# Tuning a nanobody interface against a bacterial glyoxalase-family protein

The target is a bacterial glyoxalase/fosfomycin resistance/dioxygenase domain-containing protein.

Target sequence: MKIVTSLSFKGECRAAFDFYAQVLGGKVTAAYPFGEGPPDMPVDPKYKDWLMHAWLEVGDQAIMGADLPPEFAPNIDKPKNGFDVTYHTDDPAEARRVFDALSDGGKVGTPFAETFWSPGYGNLTDKFGIPWMINTTPKQA

Starting nanobody, numbered sequentially rather than by an antibody scheme: DVQLQASGGGSVQAGGSLRLSCVASQNVSNFLVLGWYRQVPGSQRERVALIWREFTNYAGSVEGRFTISRDNAKNSIYLQMNNLKPEDSAVYYCRAWNPREYWGQGTQVTVSS

Backbone model:
Amino acid sequence: MKIVTSLSFKGECRAAFDFYAQVLGGKVTAAYPFGEGPPDMPVDPKYKDWLMHAWLEVGDQAIMGADLPPEFAPNIDKPKNGFDVTYHTDDPAEARRVFDALSDGGKVGTPFAETFWSPGYGNLTDKFGIPWMINTTPKQA
Amino acid sequence: DVQLQASGGGSVQAGGSLRLSCVASQNVSNFLVLGWYRQVPGSQRERVALIWREFTNYAGSVEGRFTISRDNAKNSIYLQMNNLKPEDSAVYYCRAWNPREYWGQGTQVTVSS
Repeated sequence: MKIVTSLSFKGECRAAFDFYAQVLGGKVTAAYPFGEGPPDMPVDPKYKDWLMHAWLEVGDQAIMGADLPPEFAPNIDKPKNGFDVTYHTDDPAEARRVFDALSDGGKVGTPFAETFWSPGYGNLTDKFGIPWMINTTPKQA
Repeated sequence: DVQLQASGGGSVQAGGSLRLSCVASQNVSNFLVLGWYRQVPGSQRERVALIWREFTNYAGSVEGRFTISRDNAKNSIYLQMNNLKPEDSAVYYCRAWNPREYWGQGTQVTVSS
């Protein structure tokens, strides 16, 4: 059994997943545009390069994504809240590197810093509108 | 190799209902697009309904009357057909796509006046 986060975009999925692969040290192993899908999909041809499916592998974990055309998702412009993608590592330098990289072109929420429960924590919304929390897990002494 | 087995067709009076089933030999979550199509002799197959992710899409002629669904635990997709009309008479085919295309052998639906 496997639980995988799915991220939705409006034409940015390929760029976002290439960026996440670079920052997180992963690989995009699937990227299927609508134009290469079933030819009778009811999707305007202007969305032919939008991804109907993308798969990013990071170690033994994965994130999936897609671009949602209005023919299937007419309400994609309304924001949905109440989630974050979280990255945890026991290496505070790695956590800071990932935080800084993901925040480039985005918006910092909580600046990355030590807290009473973490050697380094922060949150941000990246340049593709995805909310992240980056956390350093304590090492056992 | 993927195999799709469609069933549930039959004869029904106009205004009636039928439920089509299609059982896949693999987990249906492995497919990017699932759907039902129909064909009358001498015509091209036409799209009836699709599932892509959490979204569904219907041909205009069946919208509001037909419902496509899936059950991942049973490796099945369904087409609930309500308020059937003689124009709905056709062979119905299920389809799965992941970039390979797979078709069931079809099940006949006949709606009499």

All structures and binding effects described here are computed predictions, and none has been measured.

## 1. V33M + N57M + R95N

This variant is superior to the starting design by the score and becomes the working design. In CDR1, Val33 touches the target's Pro38 and Met41. The longer Met33 keeps both and also reaches Phe34 and Met52. In CDR2, Met57 retains the asparagine's contacts with target Pro42 and Phe72 and adds Glu71.

In CDR3, Asn95 gives up the arginine's salt bridge to target Asp40 and only grazes Pro38. The binder's framework adjusts: Tyr37 moves its hydrogen bond from target Asp40 to the backbone of Pro39, and Arg47 gains a backbone hydrogen bond with Asp40. Added nonpolar packing may outweigh the lost salt bridge, though no single mutation can be credited.

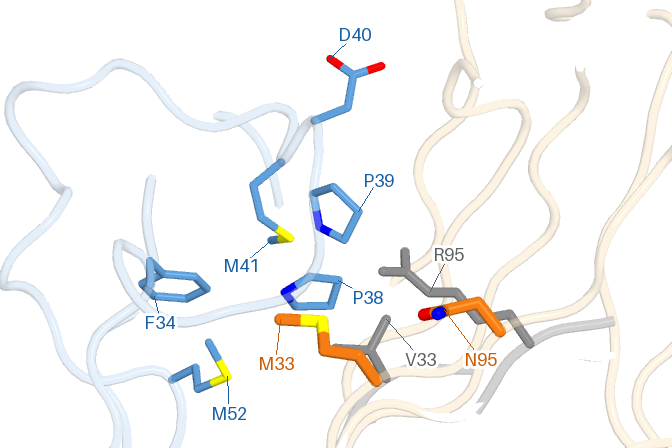
V33M and R95N, with old side chains in gray and new ones in orange, beside target residues including Phe34, Pro38, Asp40 and Met41 in blue. Dashes in these pictures mark polar contacts in a single prediction; the text goes by what most predictions agree on, which may be fewer bonds.

## 2. W52Y + R53L + M57N

By the score, these CDR2 mutations are inferior to the working design and are dropped. Tyr52 preserves the tryptophan's hydrogen bond to the backbone of target Met52, but its smaller ring no longer reaches Ala66, Leu68 or Pro69. Binder Leu53, like the arginine before it, makes only glancing contact, and restoring Asn57 loses target Glu71 and Phe72. The likely lesson is that keeping a hydrogen bond does not make up for thinner packing around it.

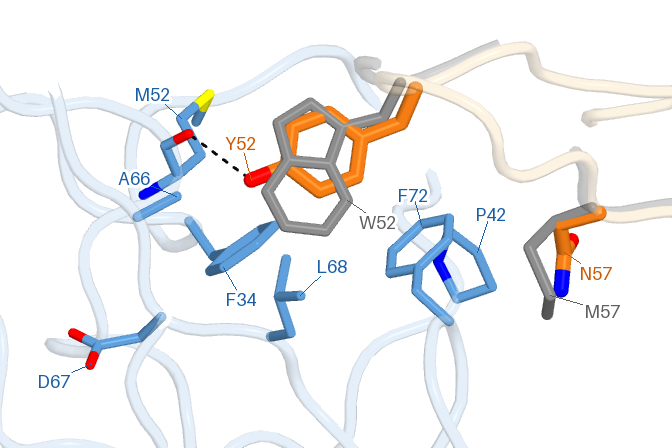
W52Y and M57N near target Phe34, Pro42, Met52, Ala66, Leu68 and Phe72.

## 3. M33L + L50W + P99N

The result is inferior by the score, so the working design stands. Branched Leu33 holds target Pro38 and Met41 but loses the methionine's reach to Phe34 and Met52. In CDR2, Trp50 meets the same target residues as leucine, Met41 and Pro42, so its bulk brings no new partner. In CDR3, Asn99 lies against target Tyr32 as proline did.

Binder Tyr37 turns from target Pro39 back to Asp40, which also forms a salt bridge with binder Arg47. These polar contacts do not rescue the variant.

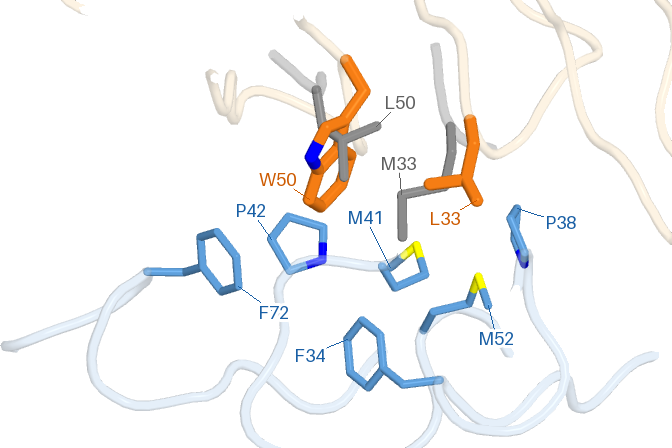
M33L and L50W with target Phe34, Pro38, Met41, Pro42 and Met52.

## 4. L50Q + R53T + N95R

This combination is far inferior by the score and is discarded. It cannot be placed reliably on the target, so its contacts are unknown. Binder Leu50 had rested on target Met41 and Pro42, a nonpolar surface that may suit glutamine poorly. Binder Arg53 and Asn95 had only marginal contacts, and the starting design accommodated Arg95, so the cause remains open.

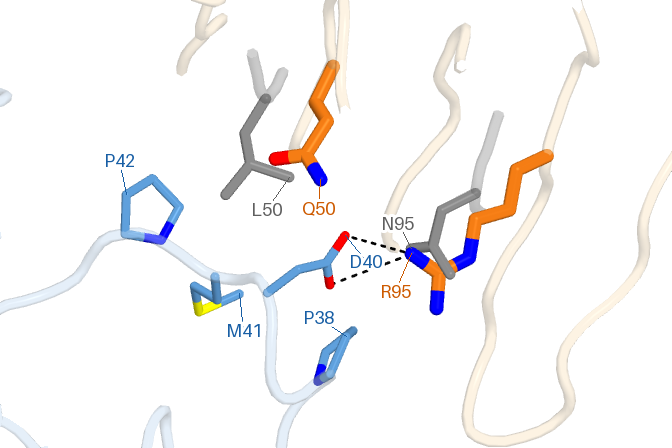
L50Q and N95R, shown with target Pro38, Asp40, Met41 and Pro42.

## 5. M33V + F55W + E101L

The variant is superior by the score, and all its mutations pass into the working design. In CDR2, Trp55 covers target Leu68 and Phe72 as phenylalanine did. It loses Ala73 but adds a hydrogen bond to the backbone of Phe72, a role suited to the NH of an indole ring. In CDR3, Glu101 only skimmed target Pro38 and Pro39, whereas Leu101 settles against their nonpolar rings.

Returning to Val33 gives up target Phe34 and Met52, so methionine's extra reach appears dispensable. Nearby, binder Trp52 and Met57 gain contact with target Met41. The variant also tolerates some losses: binder Leu50 leaves target Pro42, Trp52 leaves Ala66, and Arg47 loses its backbone hydrogen bond with Asp40.

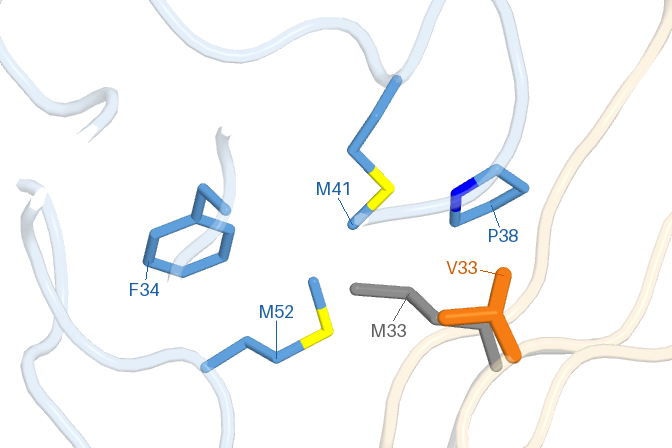
M33V beside target Phe34, Pro38, Met41 and Met52.

## 6. V33M + P99G + L101F

Against the new working design, this variant is far inferior by the score and is set aside. Met33 adds target Met52, and Phe101 adds target Gly37 while keeping Pro38 and Pro39. However, Gly99 scarcely reaches target Tyr32, and binder Trp97 loses target Glu36. Replacing rigid proline with flexible glycine removes a packing surface and may loosen CDR3, which could cost more than the new contacts return.

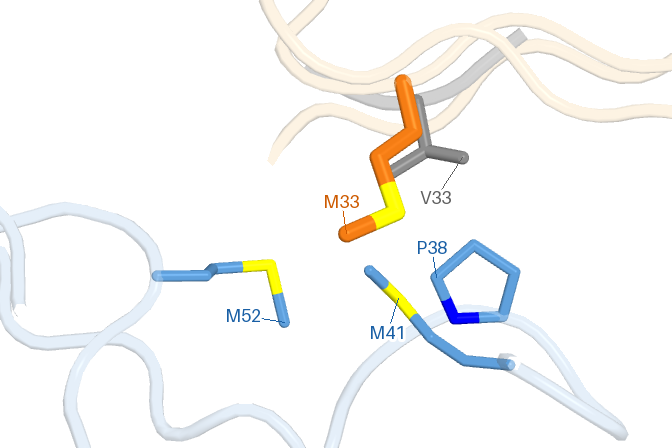
V33M beside target Pro38, Met41 and Met52.

## 7. R53K + W97K + L101R

This set is far inferior by the score and is not kept. In CDR3, Trp97 had spread across target Tyr32, Glu36, Gly37, Pro38 and Met52. Lys97 and Arg101 both form salt bridges with target Asp40, abandoning the surface that tryptophan and leucine covered. Binder Val33 also loses target Pro38, and Tyr37 loses Pro39, although Lys53 sits more closely on target Ala66 and Leu68. Charge pairing with a loop aspartate seems a poor substitute for broad nonpolar contact.

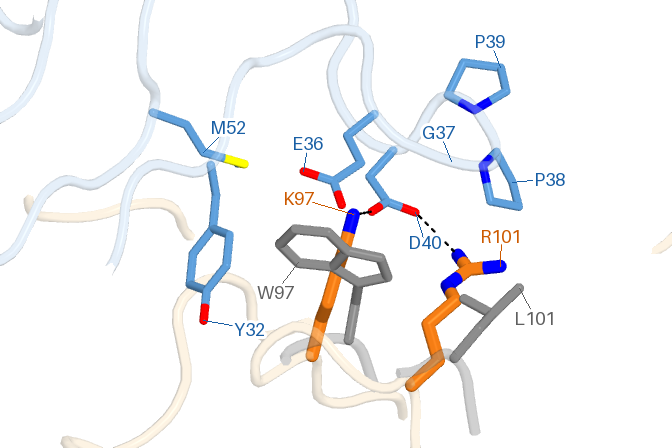
W97K and L101R with target Tyr32, Met52 and the stretch from Glu36 to Asp40.

## 8. V33M + R53Y + W55I

By the score the variant is inferior, leaving the working design unchanged. Met33 again reaches target Phe34 and Met52. Tyr53 engages more than the arginine did, hydrogen bonding to target His53 and the Met52 backbone and touching Met64.

In exchange, Ile55 loses target Leu68 and the hydrogen bond to Phe72. Binder Trp52 parts from target Met41 and Phe72, and Met57 also leaves Met41. The new hydrogen bonds apparently cannot offset weaker packing across CDR2.

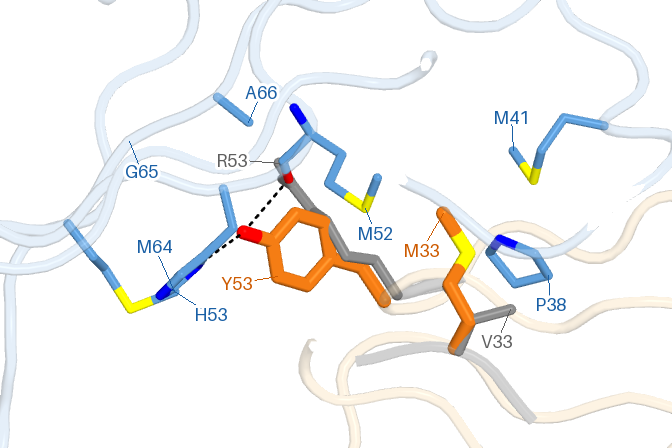
V33M and R53Y near target Pro38, Met41, Met52, His53 and Met64.

## 9. L50I + R53G + W55E

These mutations prove far inferior by the score and are dropped. Ile50 keeps target Met41 and adds Pro42, while Gly53 has no lasting contact. Glu55 still touches target Phe72 but loses Leu68 and the backbone hydrogen bond, and binder Met57 leaves target Met41. A charge beside nonpolar side chains is plausibly costly, and glycine may make CDR2 less stable in its bound shape.

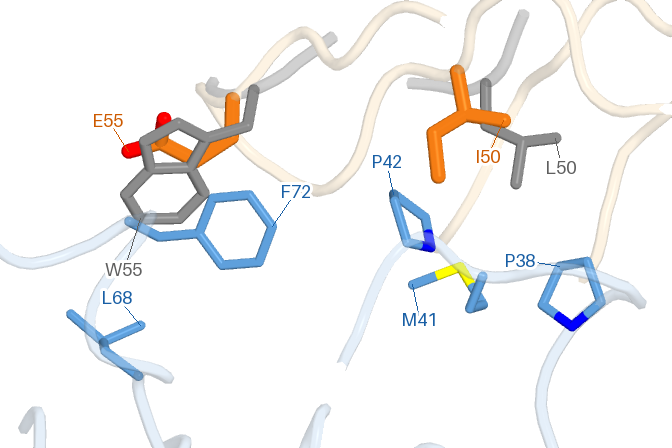
L50I and W55E with target Met41, Pro42, Leu68 and Phe72.

## 10. L32Y + L50F + W55L

The variant is far inferior by the score, and the working design stays. In CDR1, the binder's new Tyr32 keeps leucine's contacts with target Tyr32 and His53 and adds a hydrogen bond to the histidine. Phe50 adds target Pro42.

Leu55 repeats the pattern seen with isoleucine: target Leu68 and the Phe72 hydrogen bond are lost, and binder Trp52 and Met57 shed the same contacts. This suggests that position 55 needs a broad ring and that hydrophobicity alone is not enough.

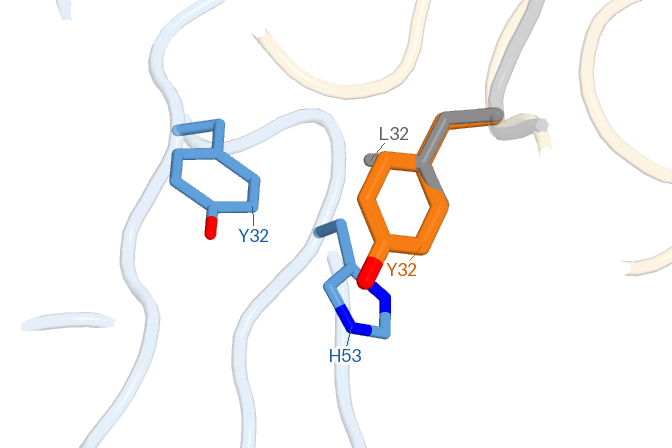
The binder's L32Y beside target Tyr32 and His53.

## 11. L32Y + P99F + L101W

Far inferior by the score, this variant is also discarded. No dependable bound arrangement emerges, so new contacts cannot explain the result. Binder Leu32 and Pro99 had both leaned on target Tyr32, and Leu101 on target Pro38 and Pro39. Putting aromatic rings at all these positions may crowd the interface.

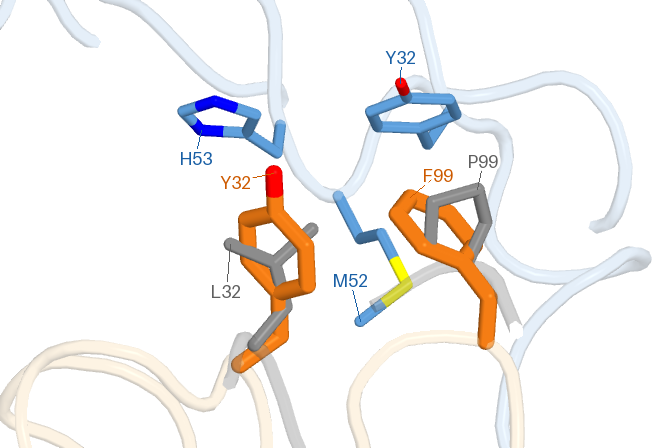
L32Y and P99F, shown with target Tyr32, Met52 and His53.

## 12. R53K + P99G + L101W

The outcome is far inferior by the score, and nothing is carried forward. Lys53 rests on target Leu68, which arginine only brushed, and Trp101 covers the same prolines as leucine. Binder Tyr37 shifts from target Pro39 to Asp40. As in variant 6, Gly99 nearly loses target Tyr32 while binder Trp97 loses Glu36. The repetition points toward the glycine, but both variants also carry an aromatic residue at 101, so the effects cannot be separated.

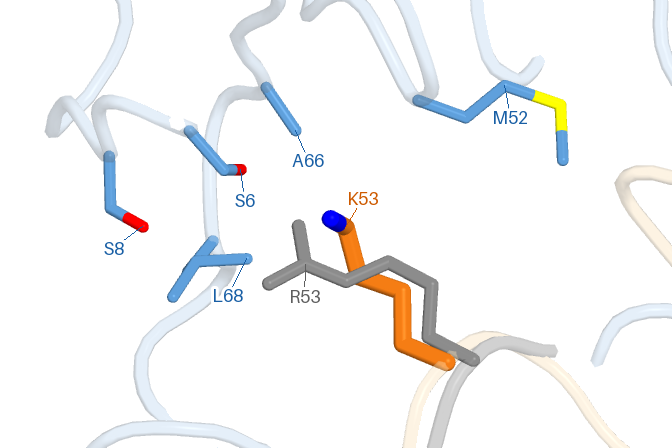
R53K near target Ser6, Ser8, Met52, Ala66 and Leu68.

## 13. W97R + P99T + L101Q

This more polar CDR3 is far inferior by the score and is not adopted. Of the tryptophan's wide footprint, Arg97 retains only target Pro38. Thr99 still meets target Tyr32, but Gln101 makes no persistent contact, and binder Tyr37 loses its hydrogen bond to target Pro39. As in variant 7, uncovering the target's proline-rich loop is the likely cost.

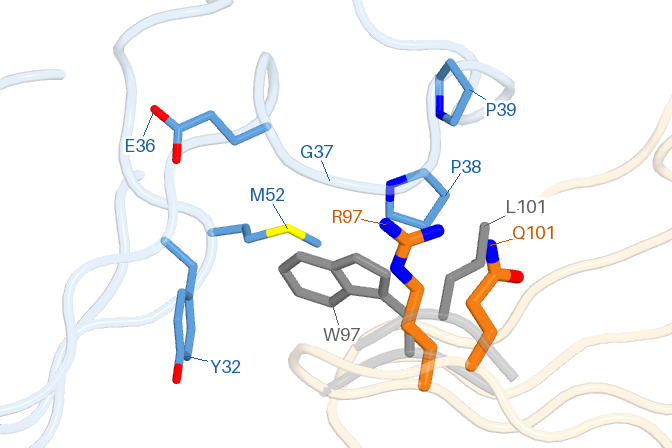
W97R and L101Q with target Tyr32, Met52 and the stretch from Glu36 to Pro39.

## 14. L32F + W52F + P99F

By the score this variant is far inferior, so the working design holds. Its position on the target is too uncertain for contacts to be read. Phe52 offers less surface than the tryptophan that spanned target Phe34, Met41, Met52, Leu68 and Phe72. Variant 11 also paired aromatic residues at binder positions 32 and 99 and could not be placed, which hints at limited room around target Tyr32.

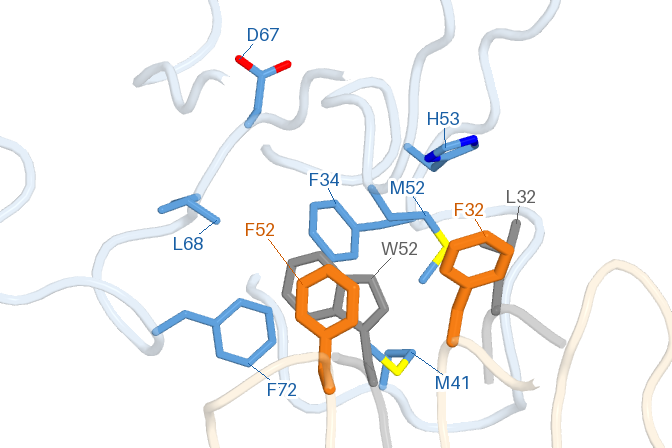
W52F and L32F, shown with target Phe34, Met41, Met52, His53, Leu68 and Phe72.

## 15. L32Q + W97Y + L101I

The variant is about level with the working design by the score and does not replace it. Gln32 keeps target Tyr32 and His53 and adds a hydrogen bond to the latter. Tyr97 loses target Tyr32 but covers the rest of the tryptophan's footprint and hydrogen bonds to the Glu36 backbone.

Ile101 touches the loop only lightly, while binder Trp103 picks up target Pro39 and Met57 loses target Met41. Gains and losses appear to balance, suggesting that another aromatic ring can serve at 97.

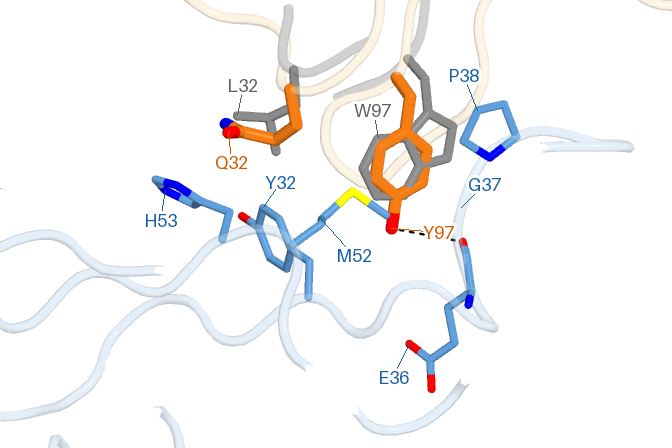
W97Y and L32Q near target Tyr32, Glu36, Pro38, Met52 and His53.

## What this target wants from a binder

The best design overall is variant 5. It differs from the start by F55W + N57M + R95N + E101L, position 33 having returned to valine, and its interface is predicted with confidence.

Final sequence: DVQLQASGGGSVQAGGSLRLSCVASQNVSNFLVLGWYRQVPGSQRERVALIWREWTMYAGSVEGRFTISRDNAKNSIYLQMNNLKPEDSAVYYCNAWNPRLYWGQGTQVTVSS

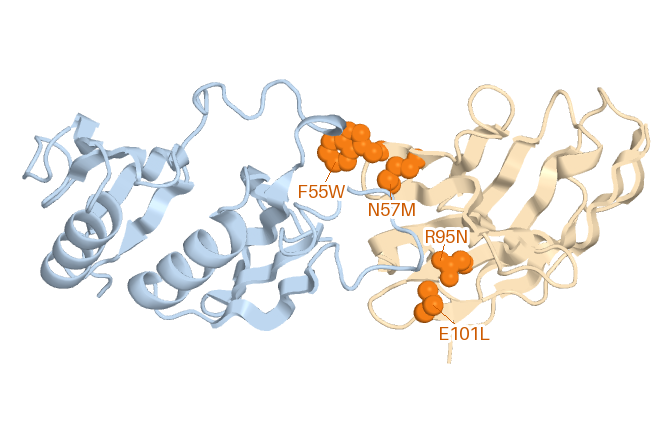
The whole final complex, with the target in pale blue, the binder in pale orange and side chains that differ from the start as orange spheres.

The predictions favor nonpolar coverage of the target's Pro38 to Pro42 loop and of the surface formed by Phe34, Met52, Leu68 and Phe72. Because the mutations came in groups, preferences at single positions are inferences.

In CDR2, the favored residues are Trp52 and Trp55, each combining broad packing with a hydrogen bond to the target's backbone. Leu50 and Met57, together with Val33 from CDR1, gather around target Met41. In CDR3, the predictions favor tryptophan or possibly tyrosine at 97, leucine at 101 against the target's prolines, and compact Pro99, which shares target Tyr32 with binder Leu32. The framework supplies polar contacts in the final model, with Tyr37 bonding to the backbone of target Pro39 and Arg47 pairing with target Asp40.

The predictions argue against charged residues at 97 or 101, non-aromatic residues at 55, smaller rings at 52, glycine at 99, and aromatic residues at both 32 and 99. Every variant that replaces Leu50, Arg53 or Pro99 is inferior by the score, so keeping them is the safer choice, although the arginine's faint contacts do not explain why. Extra hydrogen bonds or salt bridges are not expected to improve binding when they come at the expense of the main aromatic packing.